Target, a glycosyltransferase from Gammaproteobacteria (possibly a single domain of it): LSEADIFMLPSYAEGMPNSLMEAMASGVAGIATNVGAVEELILNEETGMLIQVKDPVGLRQALRQLIDDIDLRRHIVVQARKKIETNHSLES

Starting design, an 88-residue minibinder: MSYIERIIARIRPGSPGPPPRPLPARTFDRDEALDVLVALTEAIDEHFGGSLPVTLDVDLERNPDGTYTVRPTVRPGSPAVRIRLRRN

A model of the two together, with the target as the first chain:
Amino acid sequence: LSEADIFMLPSYAEGMPNSLMEAMASGVAGIATNVGAVEELILNEETGMLIQVKDPVGLRQALRQLIDDIDLRRHIVVQARKKIETNHSLES
Amino acid sequence: MSYIERIIARIRPGSPGPPPRPLPARTFDRDEALDVLVALTEAIDEHFGGSLPVTLDVDLERNPDGTYTVRPTVRPGSPAVRIRLRRN
């Protein structure tokens, strides 16, 4: 998991897969669609990037920001890990 | 067949946990690389309905001339697209 910098779920399905939580715990900045319980974990530009379902323009902008803005990416990684560690441990 | 279609055709469901499998890499200008990543994500959603049967790891390599090489690898694992940012 530490080998990745950005994590994306392609779509929407059931809202909160364990893989998103694993990425947040592992220091990977996530882009997730705003479905289900995702809003409880992903605050846009704080714990991840939140886009709408079927929004390729939003996805492109989120990718561009995470690729280009190392400070934003580092901020997200720190905040995402804090969020998951406060709520529960994924790696135990 | 477009680059995206070639990648999608090589993401085969049903294989038992194979070792990581490199897929064709291709170099693009910066804006084209972003478009390719978006189009790949959309194509995965369309063809697999959000149920990608593997993890797709993409090395996004920035070359000295400012172009980007998109280098995908199929891995067993949870459905996801993961990007590793690299500099040559």

The site had a helical face and a strand edge. Binder helix 2 lay against target Pro56, Leu59, Arg60, Leu63 and Arg64, reaching the loop at Pro10 and Ser11. Binder strand 4 paired with the target strand from Asp5 to Met8. All structures and binding effects were computed, not measured. Each step was compared with the working design, the best up to that point.

## Step 1: V38I/G50L

The V38I/G50L variant was predicted to bind about as well as the starting design and was set aside. In helix 2, Ile38 kept valine's contacts with target Leu59 and Arg60 but lost Pro56. Loop residue Gly50 had grazed target Ser11, whereas leucine found no lasting partner.

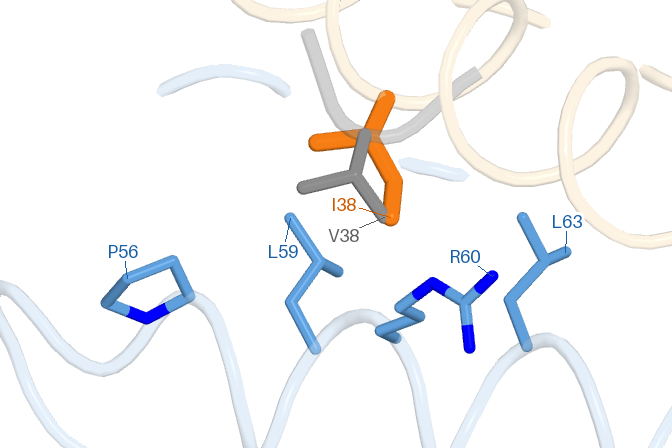
V38I with target Pro56, Leu59, Arg60 and Leu63, showing the old side chain in gray, the new one in orange and target residues in blue. In every panel, a dashed line is a polar contact in that particular model; the text goes by what most predictions agree on, which may be fewer bonds.

## Step 2: S78I

With S78I, the binder appeared to bind just as tightly in the model, so serine stayed. This loop residue had only brushed target Ser19. The larger, nonpolar isoleucine packed against both Ser19 and Phe7, without evident benefit.

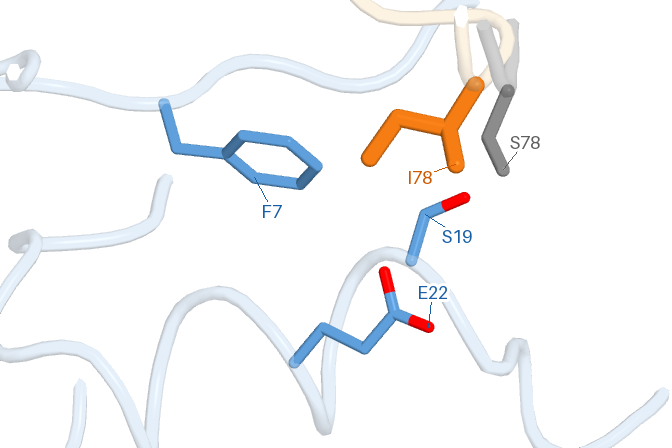
S78I with target Phe7, Ser19 and Glu22.

## Step 3: D35S/R75K

D35S/R75K was predicted to be a wash and was dropped. In helix 2, Ser35 replaced a salt bridge to target Arg60 with a hydrogen bond, perhaps an adequate substitute. Position 75, in strand 3, had no stable target contact either way.

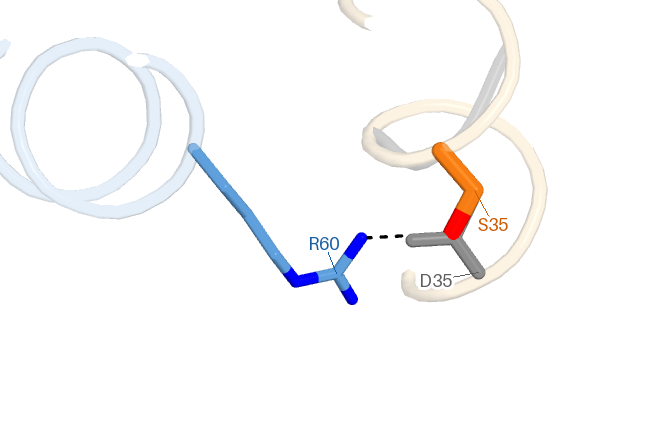
D35S with target Arg60.

## Step 4: L85I

The L85I variant probably bound about as strongly, by the prediction, and was not kept. In strand 4, isoleucine retained the backbone hydrogen bond to target Asp5 and the packing against Asp5 and Ile67. Leucine's contacts with target Ile6 and Arg73 disappeared, suggesting they were dispensable.

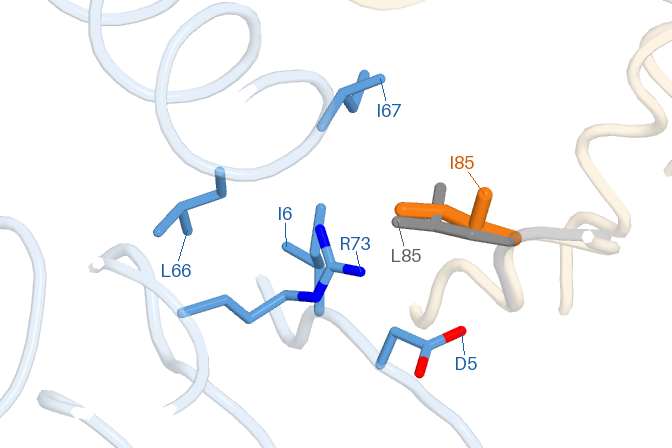
L85I with target Asp5, Ile6, Ile67 and Arg73.

## Step 5: R82H

The R82H variant was expected to match the working design, which stayed unchanged. Arg82, in strand 4, had rested on target Ala4 and Phe7. The shorter histidine reached only Phe7.

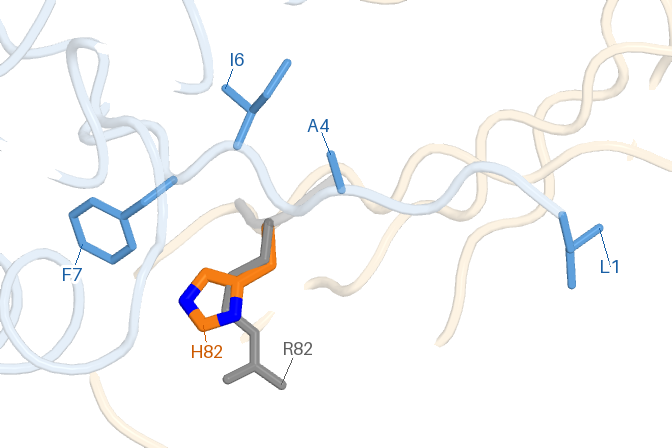
R82H with target Leu1, Ala4, Ile6 and Phe7.

## Step 6: V38E/I83M

With V38E/I83M, the binder was predicted to bind far less tightly, and the pair was rejected. Glu38 formed a salt bridge with target Arg60 but gave up Leu59, while binder Asp31 and Leu34 lost their hold on Arg60. In strand 4, Met83 exchanged packing against target Met8 for Ile6, Leu63 and Ile67, and lost backbone pairing with Asp5. A charge in a nonpolar patch, disturbed strand pairing, or both could have been responsible.

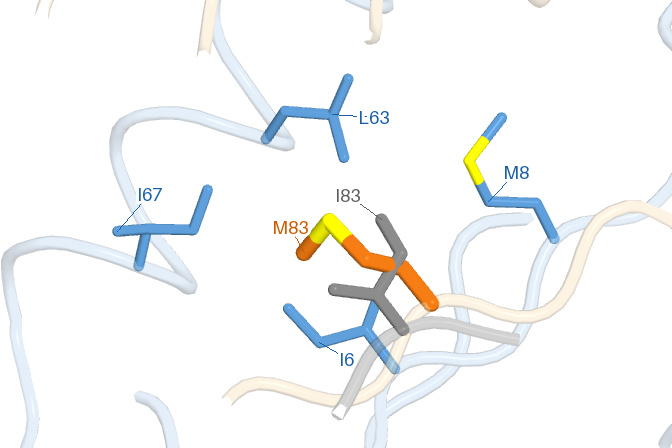
I83M with target Ile6, Met8, Leu63 and Ile67.

## Step 7: D45N

D45N was computed to be roughly neutral and was left out. Asp45, in helix 2, had hydrogen-bonded to target Ser11. The uncharged asparagine lay against Pro10 and Tyr12 instead, possibly an even trade.

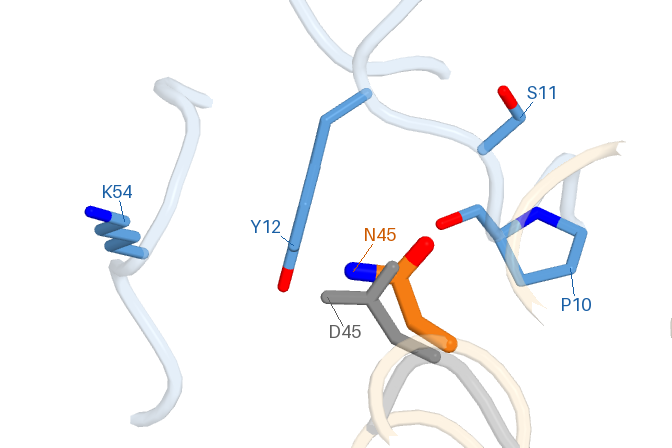
D45N with target Pro10, Ser11 and Tyr12.

## Step 8: Y68R/S78I

The Y68R/S78I variant was predicted to bind more strongly and became the working design. Ile78 again packed against target Phe7 and Ser19. In strand 3, binder Tyr68 had made no lasting contact, and arginine only skimmed target Ile67 and Asp68.

Since S78I alone had been neutral, the gain seemed to need Y68R, by itself or in combination. Attraction to target Asp68 was plausible, but so faint a contact did not settle the cause.

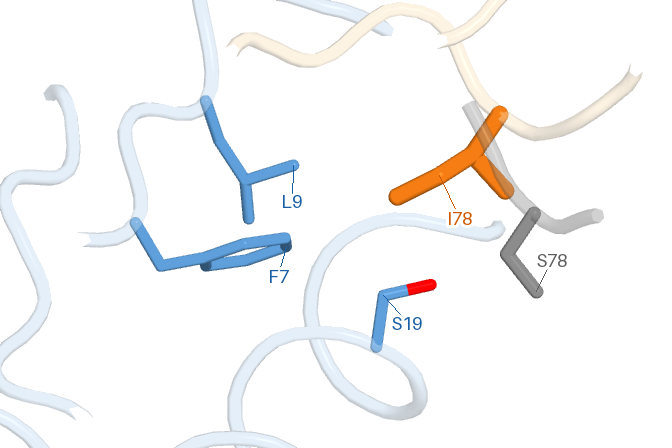
S78I with target Phe7, Leu9 and Ser19.

## Step 9: E42D/P79N

The E42D/P79N variant was expected to bind as well as the working design and was not adopted. In helix 2, the shorter Asp42 nearly lost touch with target Pro56. Loop position 79 moved from target Tyr12 to Pro10. Binder Ile44, Leu52 and Val81 also gained Pro10, perhaps offsetting contacts lost at target Ser19 and Phe7.

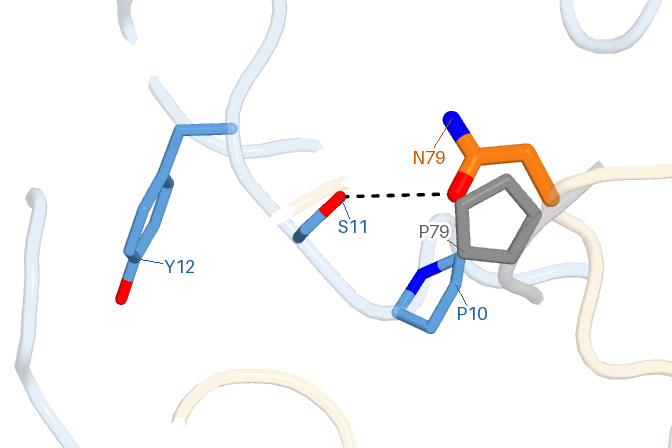
P79N with target Pro10, Ser11 and Tyr12.

## Step 10: D45N/R82T

With D45N/R82T, the modelled binder appeared to bind less tightly, and both substitutions were discarded. Asn45 kept target Pro10, adding a hydrogen bond to its backbone and contact with Tyr12. Thr82 touched target Ala4 instead of Phe7, and binder Arg30 lost its salt bridge to target Asp68. D45N had been neutral on the starting design, which cast suspicion on the short threonine without isolating it.

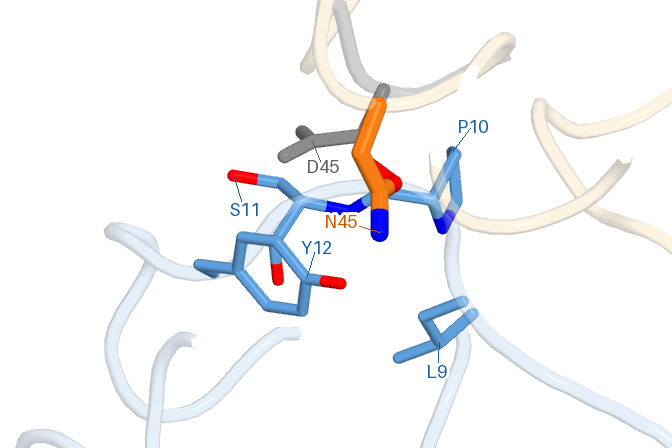
D45N with target Leu9, Pro10, Ser11 and Tyr12.

## Step 11: R82F

R82F was a predicted improvement and joined the working design. Arginine had been touching only target Phe7, whereas phenylalanine packed against Leu1, Ala4 and Phe7. A large hydrophobic ring probably suited this nonpolar patch better than charged arginine or the smaller, more polar histidine.

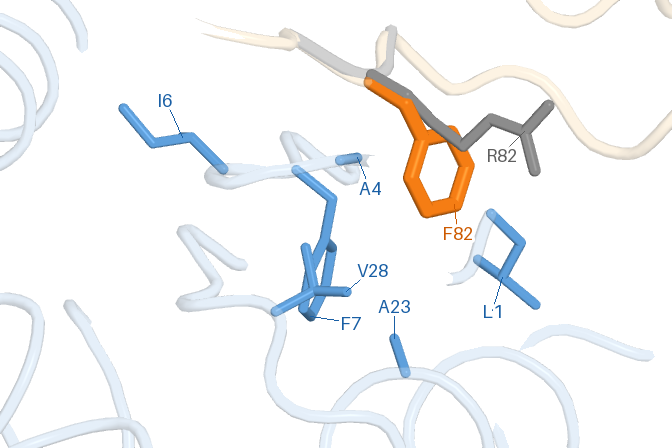
R82F with target Leu1, Ala4, Ile6, Phe7, Ala23 and Val28.

## Step 12: E46R/V74L

The E46R/V74L variant probably bound less strongly, according to the model, and was rejected. Neither position 46 in helix 2 nor 74 in strand 3 engaged the target consistently, before or after. Binder Phe82 lost target Leu1, but the contacts offered no clear explanation.

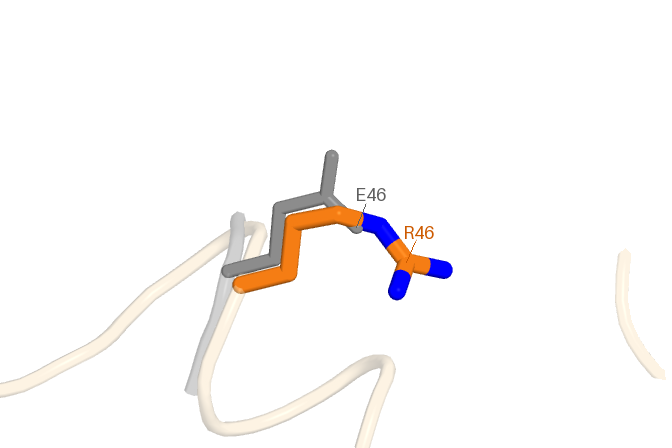
E46R, with no target residue near enough to be drawn.

## Step 13: R84M/L85I

The R84M/L85I variant was expected to bind less tightly than the working design and was dropped. In strand 4, Met84 replaced a salt bridge to target Glu3 with packing against Ala4, while Ile85 kept leucine's partners. As L85I had been tolerated earlier, the lost charge pair was the likelier cause, though R84M was never tried alone.

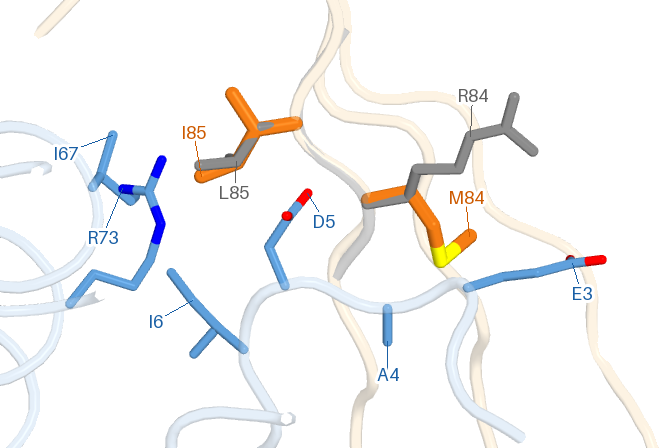
R84M/L85I with target Glu3, Ala4, Asp5, Ile6 and Ile67.

## Step 14: F48A

With F48A, the binder was computed to bind just as tightly, and phenylalanine stayed. Neither side chain at this helix 2 position held a target contact, consistent with the ring contributing little to the interface.

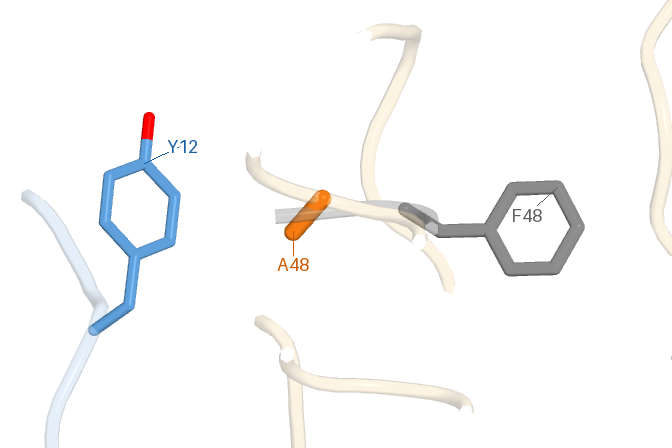
F48A with target Tyr12.

## Step 15: P19E/D31E

P19E/D31E was likely a wash, by the prediction, and was not carried forward. Binder loop position 19 remained disengaged. In helix 2, the longer Glu31 kept the backbone hydrogen bond to target Arg60 and added salt bridges to Arg60 and Arg64. Such bridges may barely repay the cost of stripping water from the charges.

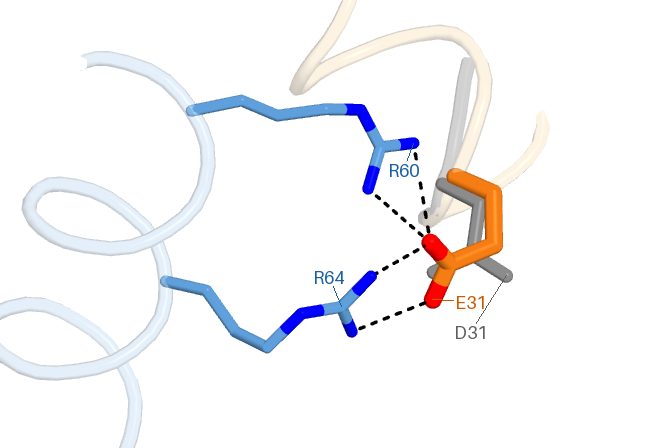
D31E with target Arg60 and Arg64.

## Step 16: F82E

The F82E variant was predicted to bind less strongly, so Phe82 remained. Glutamate still touched target Ala4 and Phe7 but not Leu1, and binder Leu37 lost target Leu63. A carboxylate was probably a poor replacement for the ring on this hydrophobic surface. A new salt bridge from binder Arg68 to target Asp68 did not make up the difference.

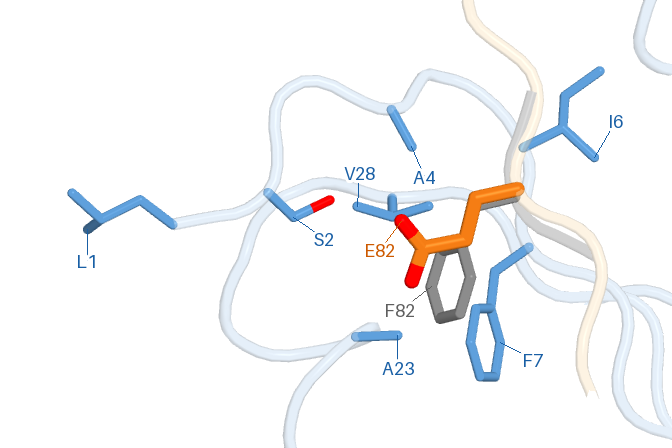
F82E with target Leu1, Ala4, Ile6 and Phe7.

## Step 17: P18D/D31E

The P18D/D31E variant was expected to equal the working design and was set aside. Binder loop position 18 had no regular partner either way. Glu31 again added salt bridges to target Arg60 and Arg64, echoing step 15.

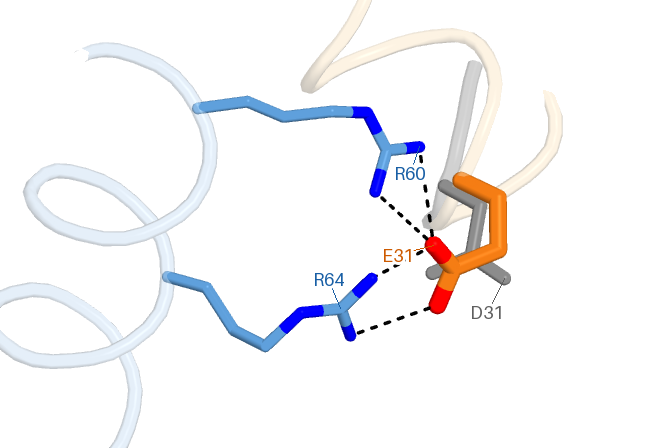
D31E beside target Arg60 and Arg64.

## Step 18: V38I

With V38I, the binder appeared to bind just as tightly in the model, and valine stayed. Isoleucine traded target Pro56 for Leu63 while keeping Leu59 and Arg60, so either branched side chain seemed to fit. Binder Phe82 lost target Leu1 here too, suggesting that this contact alone did not explain steps 11, 12 or 16.

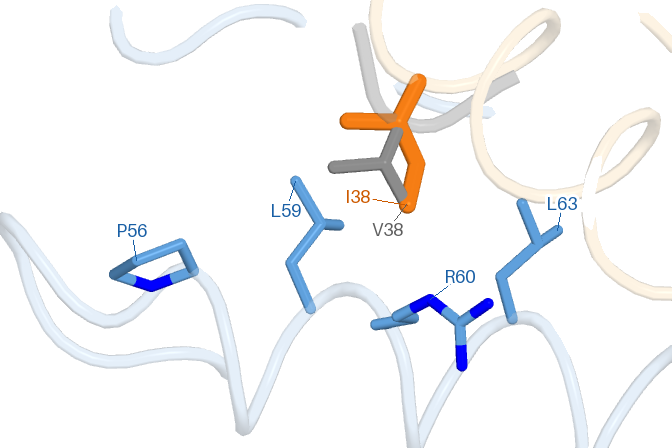
V38I with target Pro56, Leu59, Arg60 and Leu63.

## Final design

The best design carried Y68R/S78I/R82F. It was predicted to bind better than the start, with a confidently modelled interface.

Final sequence: MSYIERIIARIRPGSPGPPPRPLPARTFDRDEALDVLVALTEAIDEHFGGSLPVTLDVDLERNPDGTRTVRPTVRPGIPAVFIRLRRN

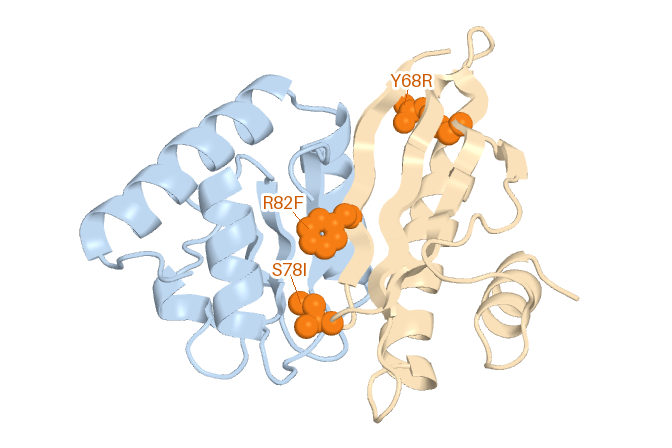
The final complex, with the target pale blue, the binder pale orange and side chains that differ from the start as orange spheres.

## What this target wants from a binder

The predictions favored a binder strand paired with target Asp5, Ile6 and Met8 through the backbones of Val81 and Ile83. The clearest preference was for a large hydrophobic ring at binder position 82, against target Ala4 and Phe7. Less directly, they supported Arg84 opposite target Glu3, and binder Arg68 together with Ile78. Leucine or isoleucine served at 85.

On the helical face, the favored design placed nonpolar Leu34, Leu37 and Val38 over target Leu59, Arg60 and Leu63, with isoleucine tolerated at 38. Binder Thr41 and Asp45 met target Pro10, while Asp31 and Asp35 engaged target Arg60. Positions 31, 35 and 45 accepted other polar residues in at least one setting.

The predictions argued against glutamate at 82, the pairs D45N/R82T, R84M/L85I and E46R/V74L, and above all V38E/I83M. Extra salt bridges to the target's arginines brought no predicted gain.